User: A leucine juts from a helix of my target, an EVE domain-containing protein from Leptospira, and an 88-residue minibinder is modelled against it.

Target: MIINLIRYCLIQPQYSRLLFRETEKQGELFPGLLPVENTIRKAYLCHSSAKHLTPGDILLFYRSEDIRAVVAVGVCECTFRSQDPKEIVRKISQRTVYSLSEIENLTEKEVLVVLFRESRILEKQIGFDELSRMGAVKGPIQSIQKVKEDSLLWLKQRIVE

Starting binder: GLSSLSARELAEKLRALVEERRDGVSDEAYEEAKADADAYHRLFGGEDAAAAEDDEDERFRRRAYYEAYRNMRRVLYGDDDVSDDDFQ

Co-folded model of the target and the binder:
Amino acid sequence: MIINLIRYCLIQPQYSRLLFRETEKQGELFPGLLPVENTIRKAYLCHSSAKHLTPGDILLFYRSEDIRAVVAVGVCECTFRSQDPKEIVRKISQRTVYSLSEIENLTEKEVLVVLFRESRILEKQIGFDELSRMGAVKGPIQSIQKVKEDSLLWLKQRIVE
Amino acid sequence: GLSSLSARELAEKLRALVEERRDGVSDEAYEEAKADADAYHRLFGGEDAAAAEDDEDERFRRRAYYEAYRNMRRVLYGDDDVSDDDFQ
Repeated sequence: MIINLIRYCLIQPQYSRLLFRETEKQGELFPGLLPVENTIRKAYLCHSSAKHLTPGDILLFYRSEDIRAVVAVGVCECTFRSQDPKEIVRKISQRTVYSLSEIENLTEKEVLVVLFRESRILEKQIGFDELSRMGAVKGPIQSIQKVKEDSLLWLKQRIVE
Repeated sequence: GLSSLSARELAEKLRALVEERRDGVSDEAYEEAKADADAYHRLFGGEDAAAAEDDEDERFRRRAYYEAYRNMRRVLYGDDDVSDDDFQ
């Protein structure tokens, strides 16, 4: 039996801003369609070879490049792998900030699609220096990466602060 | 409304949106939006796409259109400039 784990998920600033932005807009853009920033069910697309990502795993979205910090927490609902862009678009509609052309480009290689529920956008983001000082990382975070077991208790407390 | 348009007609609407805004955006924004319009055409707008066979396929192509339209509006006009009138 696989025990639920905490995973870092590397995300670029442009997708982080769109996926986890706060908005005060109200109402539907289309009949029956809400903006992605107003939903908690979202999708993350990558080329990670990660195995055993299971429902209930906690996802720590680490925004790279500009702020280098964990900015949001999600909970995995399910995953699938595909190289077919129509399959991906059909299954993730309303959950993603990737454009159609970006999805086509990603499917030049097999894509890991992670469907997740947004749990929290952190007010007190967790920077790389804090993660390193507490022993939660040893070097740059890449793609989907397991959190070190020694750090689980600290991280669980820190993400609810 | 949009529910009466074929996937090819929806693809042409996306292309028309890009060209309508061409002079108002950078070449980079134009090419990004055009890439999405062309992707919609490749995925849904081919000759075989006119043979949508049930309500689920229609909902799928319409949803994909709305997502592409929203992204293209963001790229061409900036965040939060989507009008409900475009979807009535």

How do they meet?

Advisor: That leucine is the target's Leu100, covered by Ala39 and Tyr40 from binder helix 2. Binder helix 3 reaches target Val89, Arg90 and Gln94. All structures and binding effects here are computed rather than measured, and may be mistaken.

User: What does mutating the binder with D36H+Y66V do?

Advisor: It is predicted to diminish binding greatly. In helix 2, Asp36 hydrogen-bonds to target Ser99 and Ser101, while Tyr66 in helix 3 rests against target Phe30 and Leu33. The variant cannot be placed reliably, perhaps because histidine poorly replaces a compact carboxylate accepting hydrogen bonds.

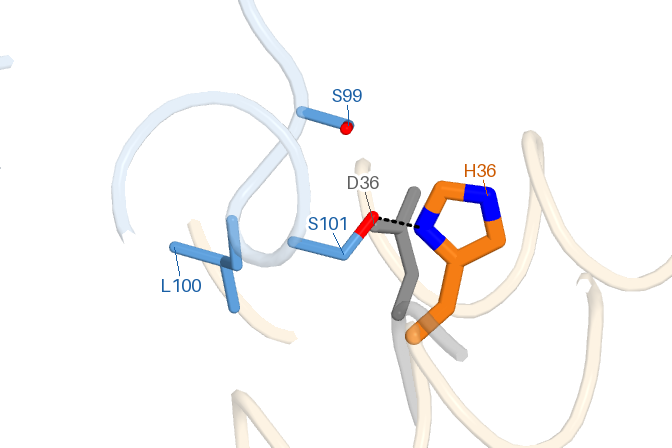
D36H is shown with the old side chain gray, the new one orange, and target Ser99, Leu100 and Ser101 blue. Throughout, dashed lines are the polar contacts of just the one model drawn; the discussion ignores those that don't recur across predictions.

User: And D36S+F87L?

Advisor: That ranks lower than the start. Ser36 only grazes the target serines, while Leu87, in a binder loop, gains contact with target Phe30. Serine may be too short to reproduce aspartate's hydrogen bonds.

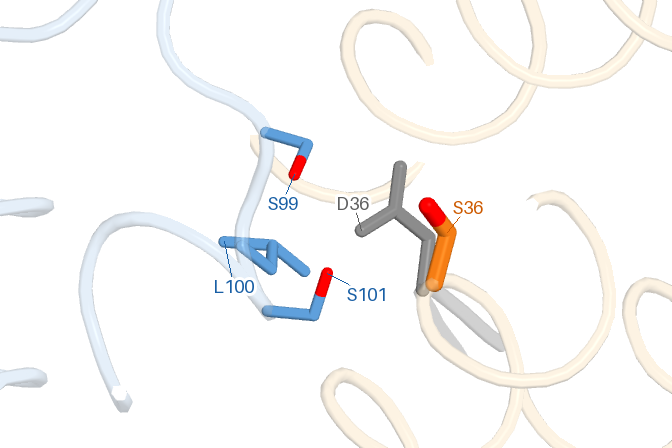
D36S appears beside target Ser99, Leu100 and Ser101.

User: What about N71H+R74A in helix 3?

Advisor: It is far inferior by the score. Originally Asn71 just brushes target Ser99 and Arg74 has no lasting partner, yet the variant has no dependable pose. The contacts don't explain this.

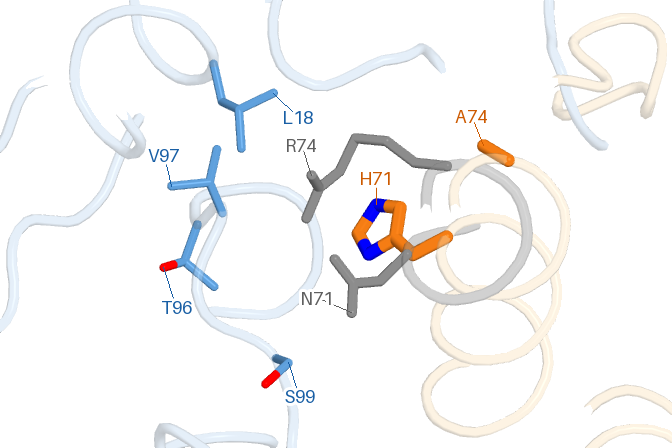
N71H+R74A is overlaid on the earlier pose, with target Leu18, Thr96, Val97 and Ser99.

User: How does Y40W+R42T in helix 2 fare?

Advisor: It is computed to be strongly unfavorable. Tyr40's contact with target Leu100 and Arg42's salt bridge to target Glu104 disappear. The binder sits differently, with Trp40 against target Ile2 and Thr42 against target Arg120 and Val160. Added bulk, lost charge or both could disfavor the original site.

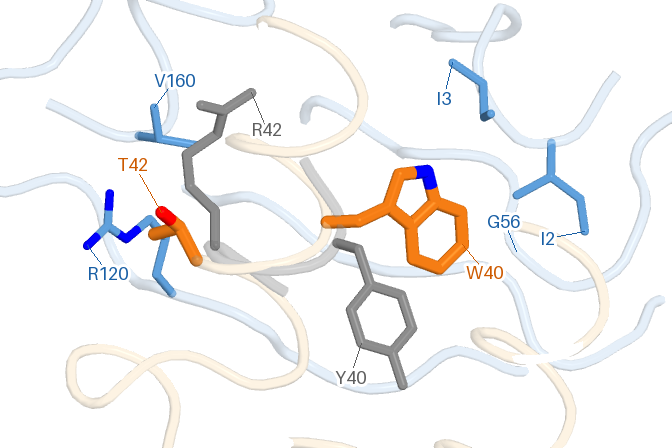
Y40W+R42T is shown with the old binder overlaid on the new pose, near target Ile2, Arg120 and Val160.

User: And E67I+D84E?

Advisor: This pair is predicted to boost binding and becomes the best design so far. In helix 3, Glu67's hydrogen bond to the target's Gln94 backbone gives way to Ile67 packing against target Thr96 and Leu100. Loop residue 84 moves its faint contact from target Glu28 and Leu29 to Gln94. As the pose shifts, binder Phe60 reaches target Lys86, and binder Arg70 bonds to the target's Thr96 backbone. Burying the leucine plausibly helps, though neither mutation is tested alone.

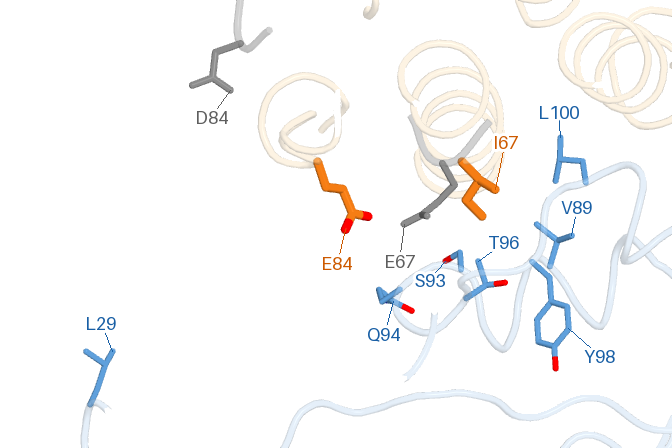
E67I+D84E is drawn with target Leu29, Gln94, Thr96 and Leu100.

User: Carrying those forward, what does Y40I+R42H do?

Advisor: It ranks far lower. No trustworthy pose remains to replace Tyr40 on target Leu100 and Arg42 on target Glu104. Histidine, shorter and mostly neutral, is probably a poor substitute in that salt bridge.

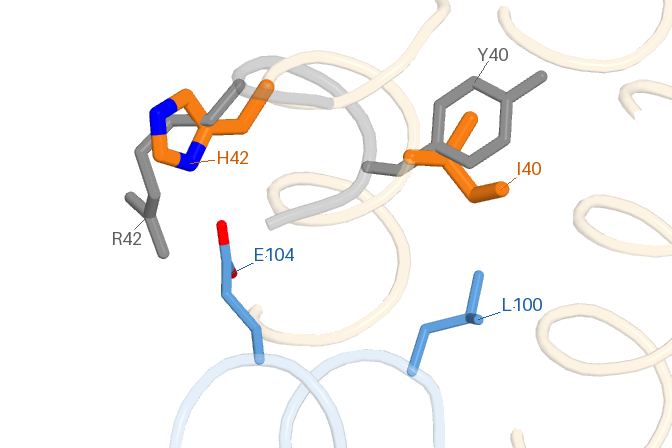
Y40I+R42H appears with target Leu100 and Glu104.

User: What comes of E47R+A64L?

Advisor: The result is inferior by the score. Reversing the charge of loop residue Glu47 removes its salt bridge to target Lys86. In helix 3, Leu64 presses against target Val89 and Leu100, which alanine only skims, and binder Asp36 also gains contact with that leucine. More contact need not mean a better fit.

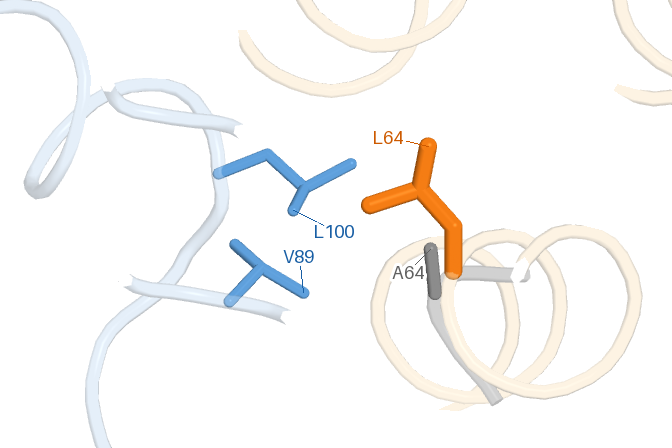
A64L is shown beside target Val89 and Leu100.

User: And F60W+A64T, both in helix 3?

Advisor: Together they are predicted to diminish binding. Phe60 spans target Lys86, Val89 and Arg90, whereas Trp60 keeps only Arg90. Thr64 meets target Val89, but binder Asp36 and Ala68 lose their packing against target Ser99 and Leu100, respectively. The larger side chains may hold the helix away.

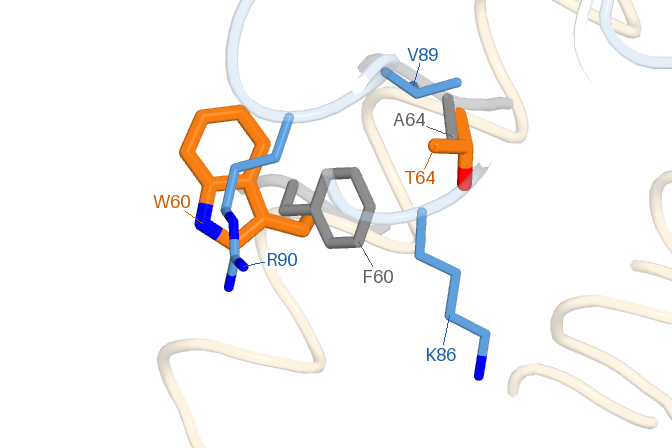
F60W+A64T is drawn with target Lys86, Val89 and Arg90.

User: How about A39T+E47K?

Advisor: It ranks about the same, so neither mutation is kept. Thr39 retains alanine's contacts with target Leu100 and Ser101 and adds a hydrogen bond to Glu104. However, Lys47 forfeits the bridge to target Lys86, binder Leu43 leaves target Pro85, and binder Glu32 nears the like-charged target Glu102. Gains and losses may cancel.

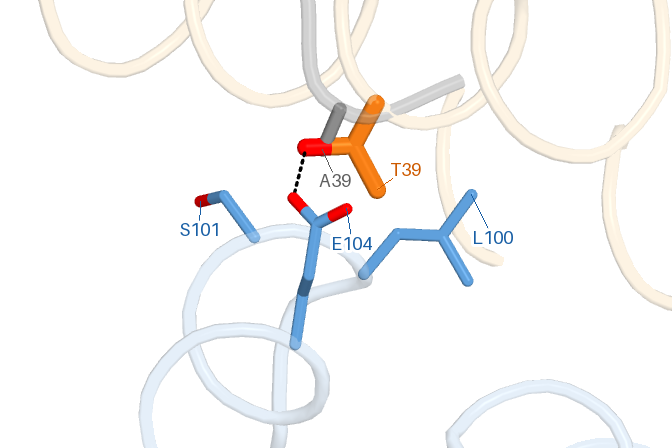
A39T appears beside target Leu100, Ser101 and Glu104.

User: What happens with A39S+L43E in helix 2?

Advisor: This round is computed to be very unfavorable. Ala39 lies against target Leu100 and Ser101, and Leu43 against target Pro85 and Lys86, but the variant finds no convincing placement. Burying polar groups on those carbon surfaces is probably costly, even with a lysine nearby.

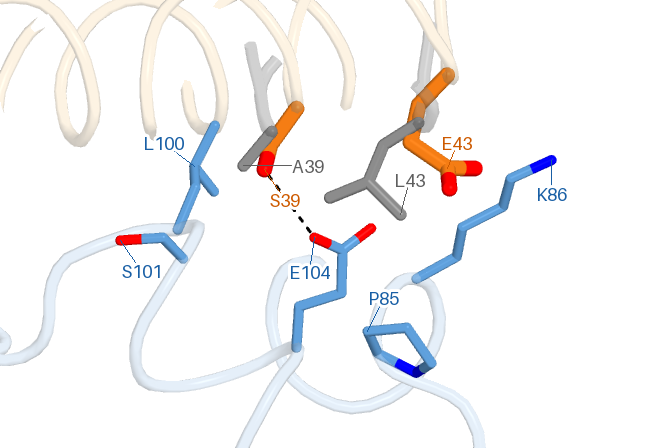
A39S+L43E is shown with target Pro85, Lys86, Leu100 and Ser101.

User: And R42Y+R74W?

Advisor: By the score, it is far inferior. Tyrosine cannot supply Arg42's positive charge for target Glu104, and tryptophan adds a bulky ring where Arg74 hardly reaches target Leu18. The resulting pose is too uncertain to interpret.

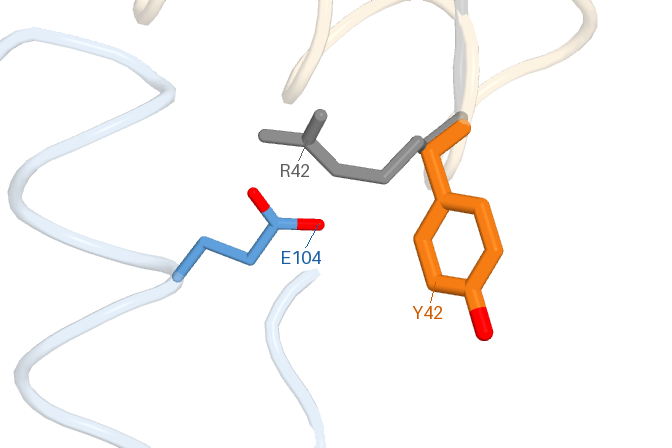
R42Y is overlaid on the earlier pose beside target Glu104.

User: What does F60I+A68R do?

Advisor: It is predicted to diminish binding sharply. Phe60 covers the target's Val89 patch and Ala68, also in helix 3, touches target Leu100; afterward no reliable pose emerges. A long, charged arginine may not fit alanine's space, although isoleucine could contribute.

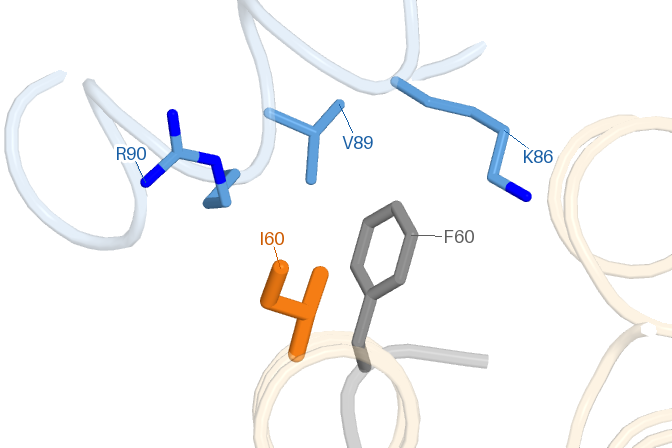
F60I is drawn with target Lys86, Val89 and Arg90.

User: How about Y40F+F60V?

Advisor: It is superior by the score, making it the best design so far. Phe40 still covers target Leu100, suggesting the hydroxyl is dispensable, and Val60 keeps target Lys86, Val89 and Arg90. Binder Leu43 trades packing against target Lys86 for Leu100, and binder Arg63 bonds to the target's Val89 backbone. Target Arg90 gains contact with binder Glu56 but loses its bridge to binder Asp57, while binder Asp36 stops packing against target Ser99. Smaller side chains may let the helices settle closer.

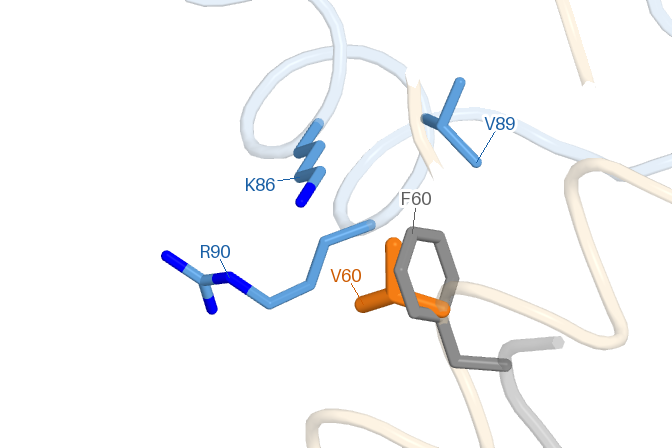
F60V appears beside target Lys86, Val89 and Arg90.

User: With those kept too, what about A39M+R42H?

Advisor: That ranks lower. Met39 touches target Leu100 and Glu104 rather than Leu100 and Ser101, and His42 loses the salt bridge without finding another partner. Binder Ala35 and Asp36 gain contacts, but Leu43, Val60 and Arg63 shed some. The missing charge is again a plausible cause.

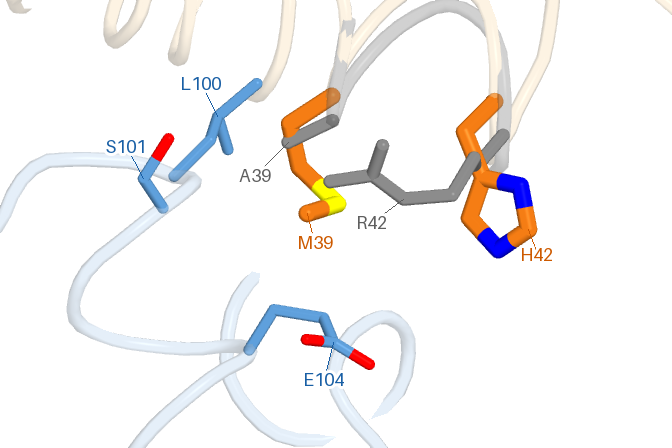
A39M+R42H is shown with target Leu100, Ser101 and Glu104.

User: And L43Q+A64G?

Advisor: The pair is computed to be unfavorable. Gln43 keeps target Pro85 and the backbone hydrogen bond to target Lys86 but loses Leu100, which Gly64 now scarcely reaches. Binder Val60 also slips off target Lys86 and Val89. Thinner nonpolar cover probably hurts, and glycine may loosen the helix.

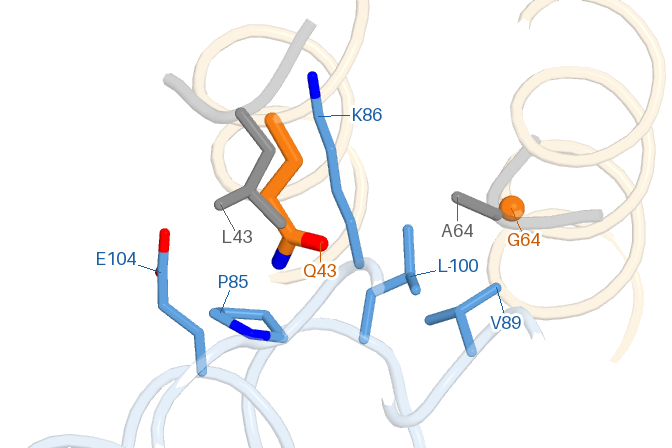
L43Q+A64G is drawn with target Pro85, Lys86, Val89 and Leu100.

User: What comes of A39L+E84F?

Advisor: It ranks much lower. Leu39 keeps target Leu100 but swaps Ser101 for Glu104, and Phe84 merely leans on target Gln94 where glutamate makes a hydrogen bond. Despite gains elsewhere, binder Asp36 loses its bond to target Ser99, and binder Leu43 leaves target Pro85 and Leu100. Bulk at position 39 may displace its neighbors.

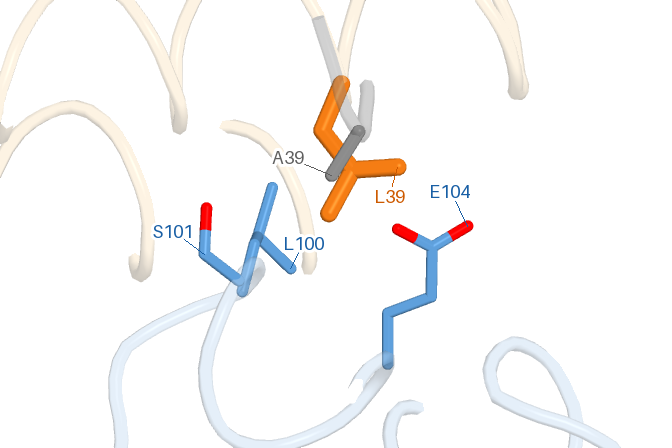
A39L appears beside target Leu100, Ser101 and Glu104.

User: Which design is best overall?

Advisor: The one carrying Y40F+F60V+E67I+D84E, which ranks far higher than the start and has a confidently predicted interface.

Its sequence: GLSSLSARELAEKLRALVEERRDGVSDEAYEEAKADADAFHRLFGGEDAAAAEDDEDERVRRRAYYIAYRNMRRVLYGDDDVSEDDFQ

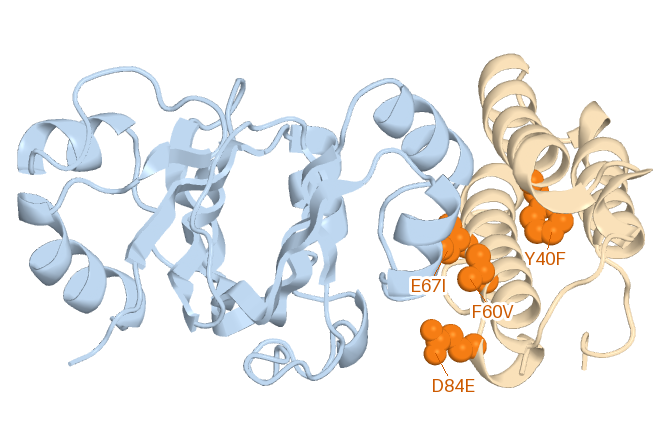
The final complex shows the target pale blue and the binder pale orange, with Y40F+F60V+E67I+D84E as orange spheres.

User: So what does this target want from a binder?

Advisor: The predictions favor snug nonpolar cover for target Leu100, supplied by binder Phe40, Leu43 and Ile67, with small alanines at 39, 64 and 68. A compact Val60 suits the patch around target Val89.

Around that core, they favor matched polar partners: binder Asp36 for target Ser99 and the adjoining backbone, binder Arg42 for target Glu104, and binder Arg63 for the backbone of target Val89 and Ile92. The binder's acidic Glu56, Asp80 and Glu84 meet target Arg90, Arg21 and Gln94, respectively.

They disfavor replacing the binder's Asp36 or Arg42, making position 43 polar, or putting large side chains at 39, 64 or 68 or tryptophan at 40 or 60. Because every round changes two residues, each of these preferences is an inference.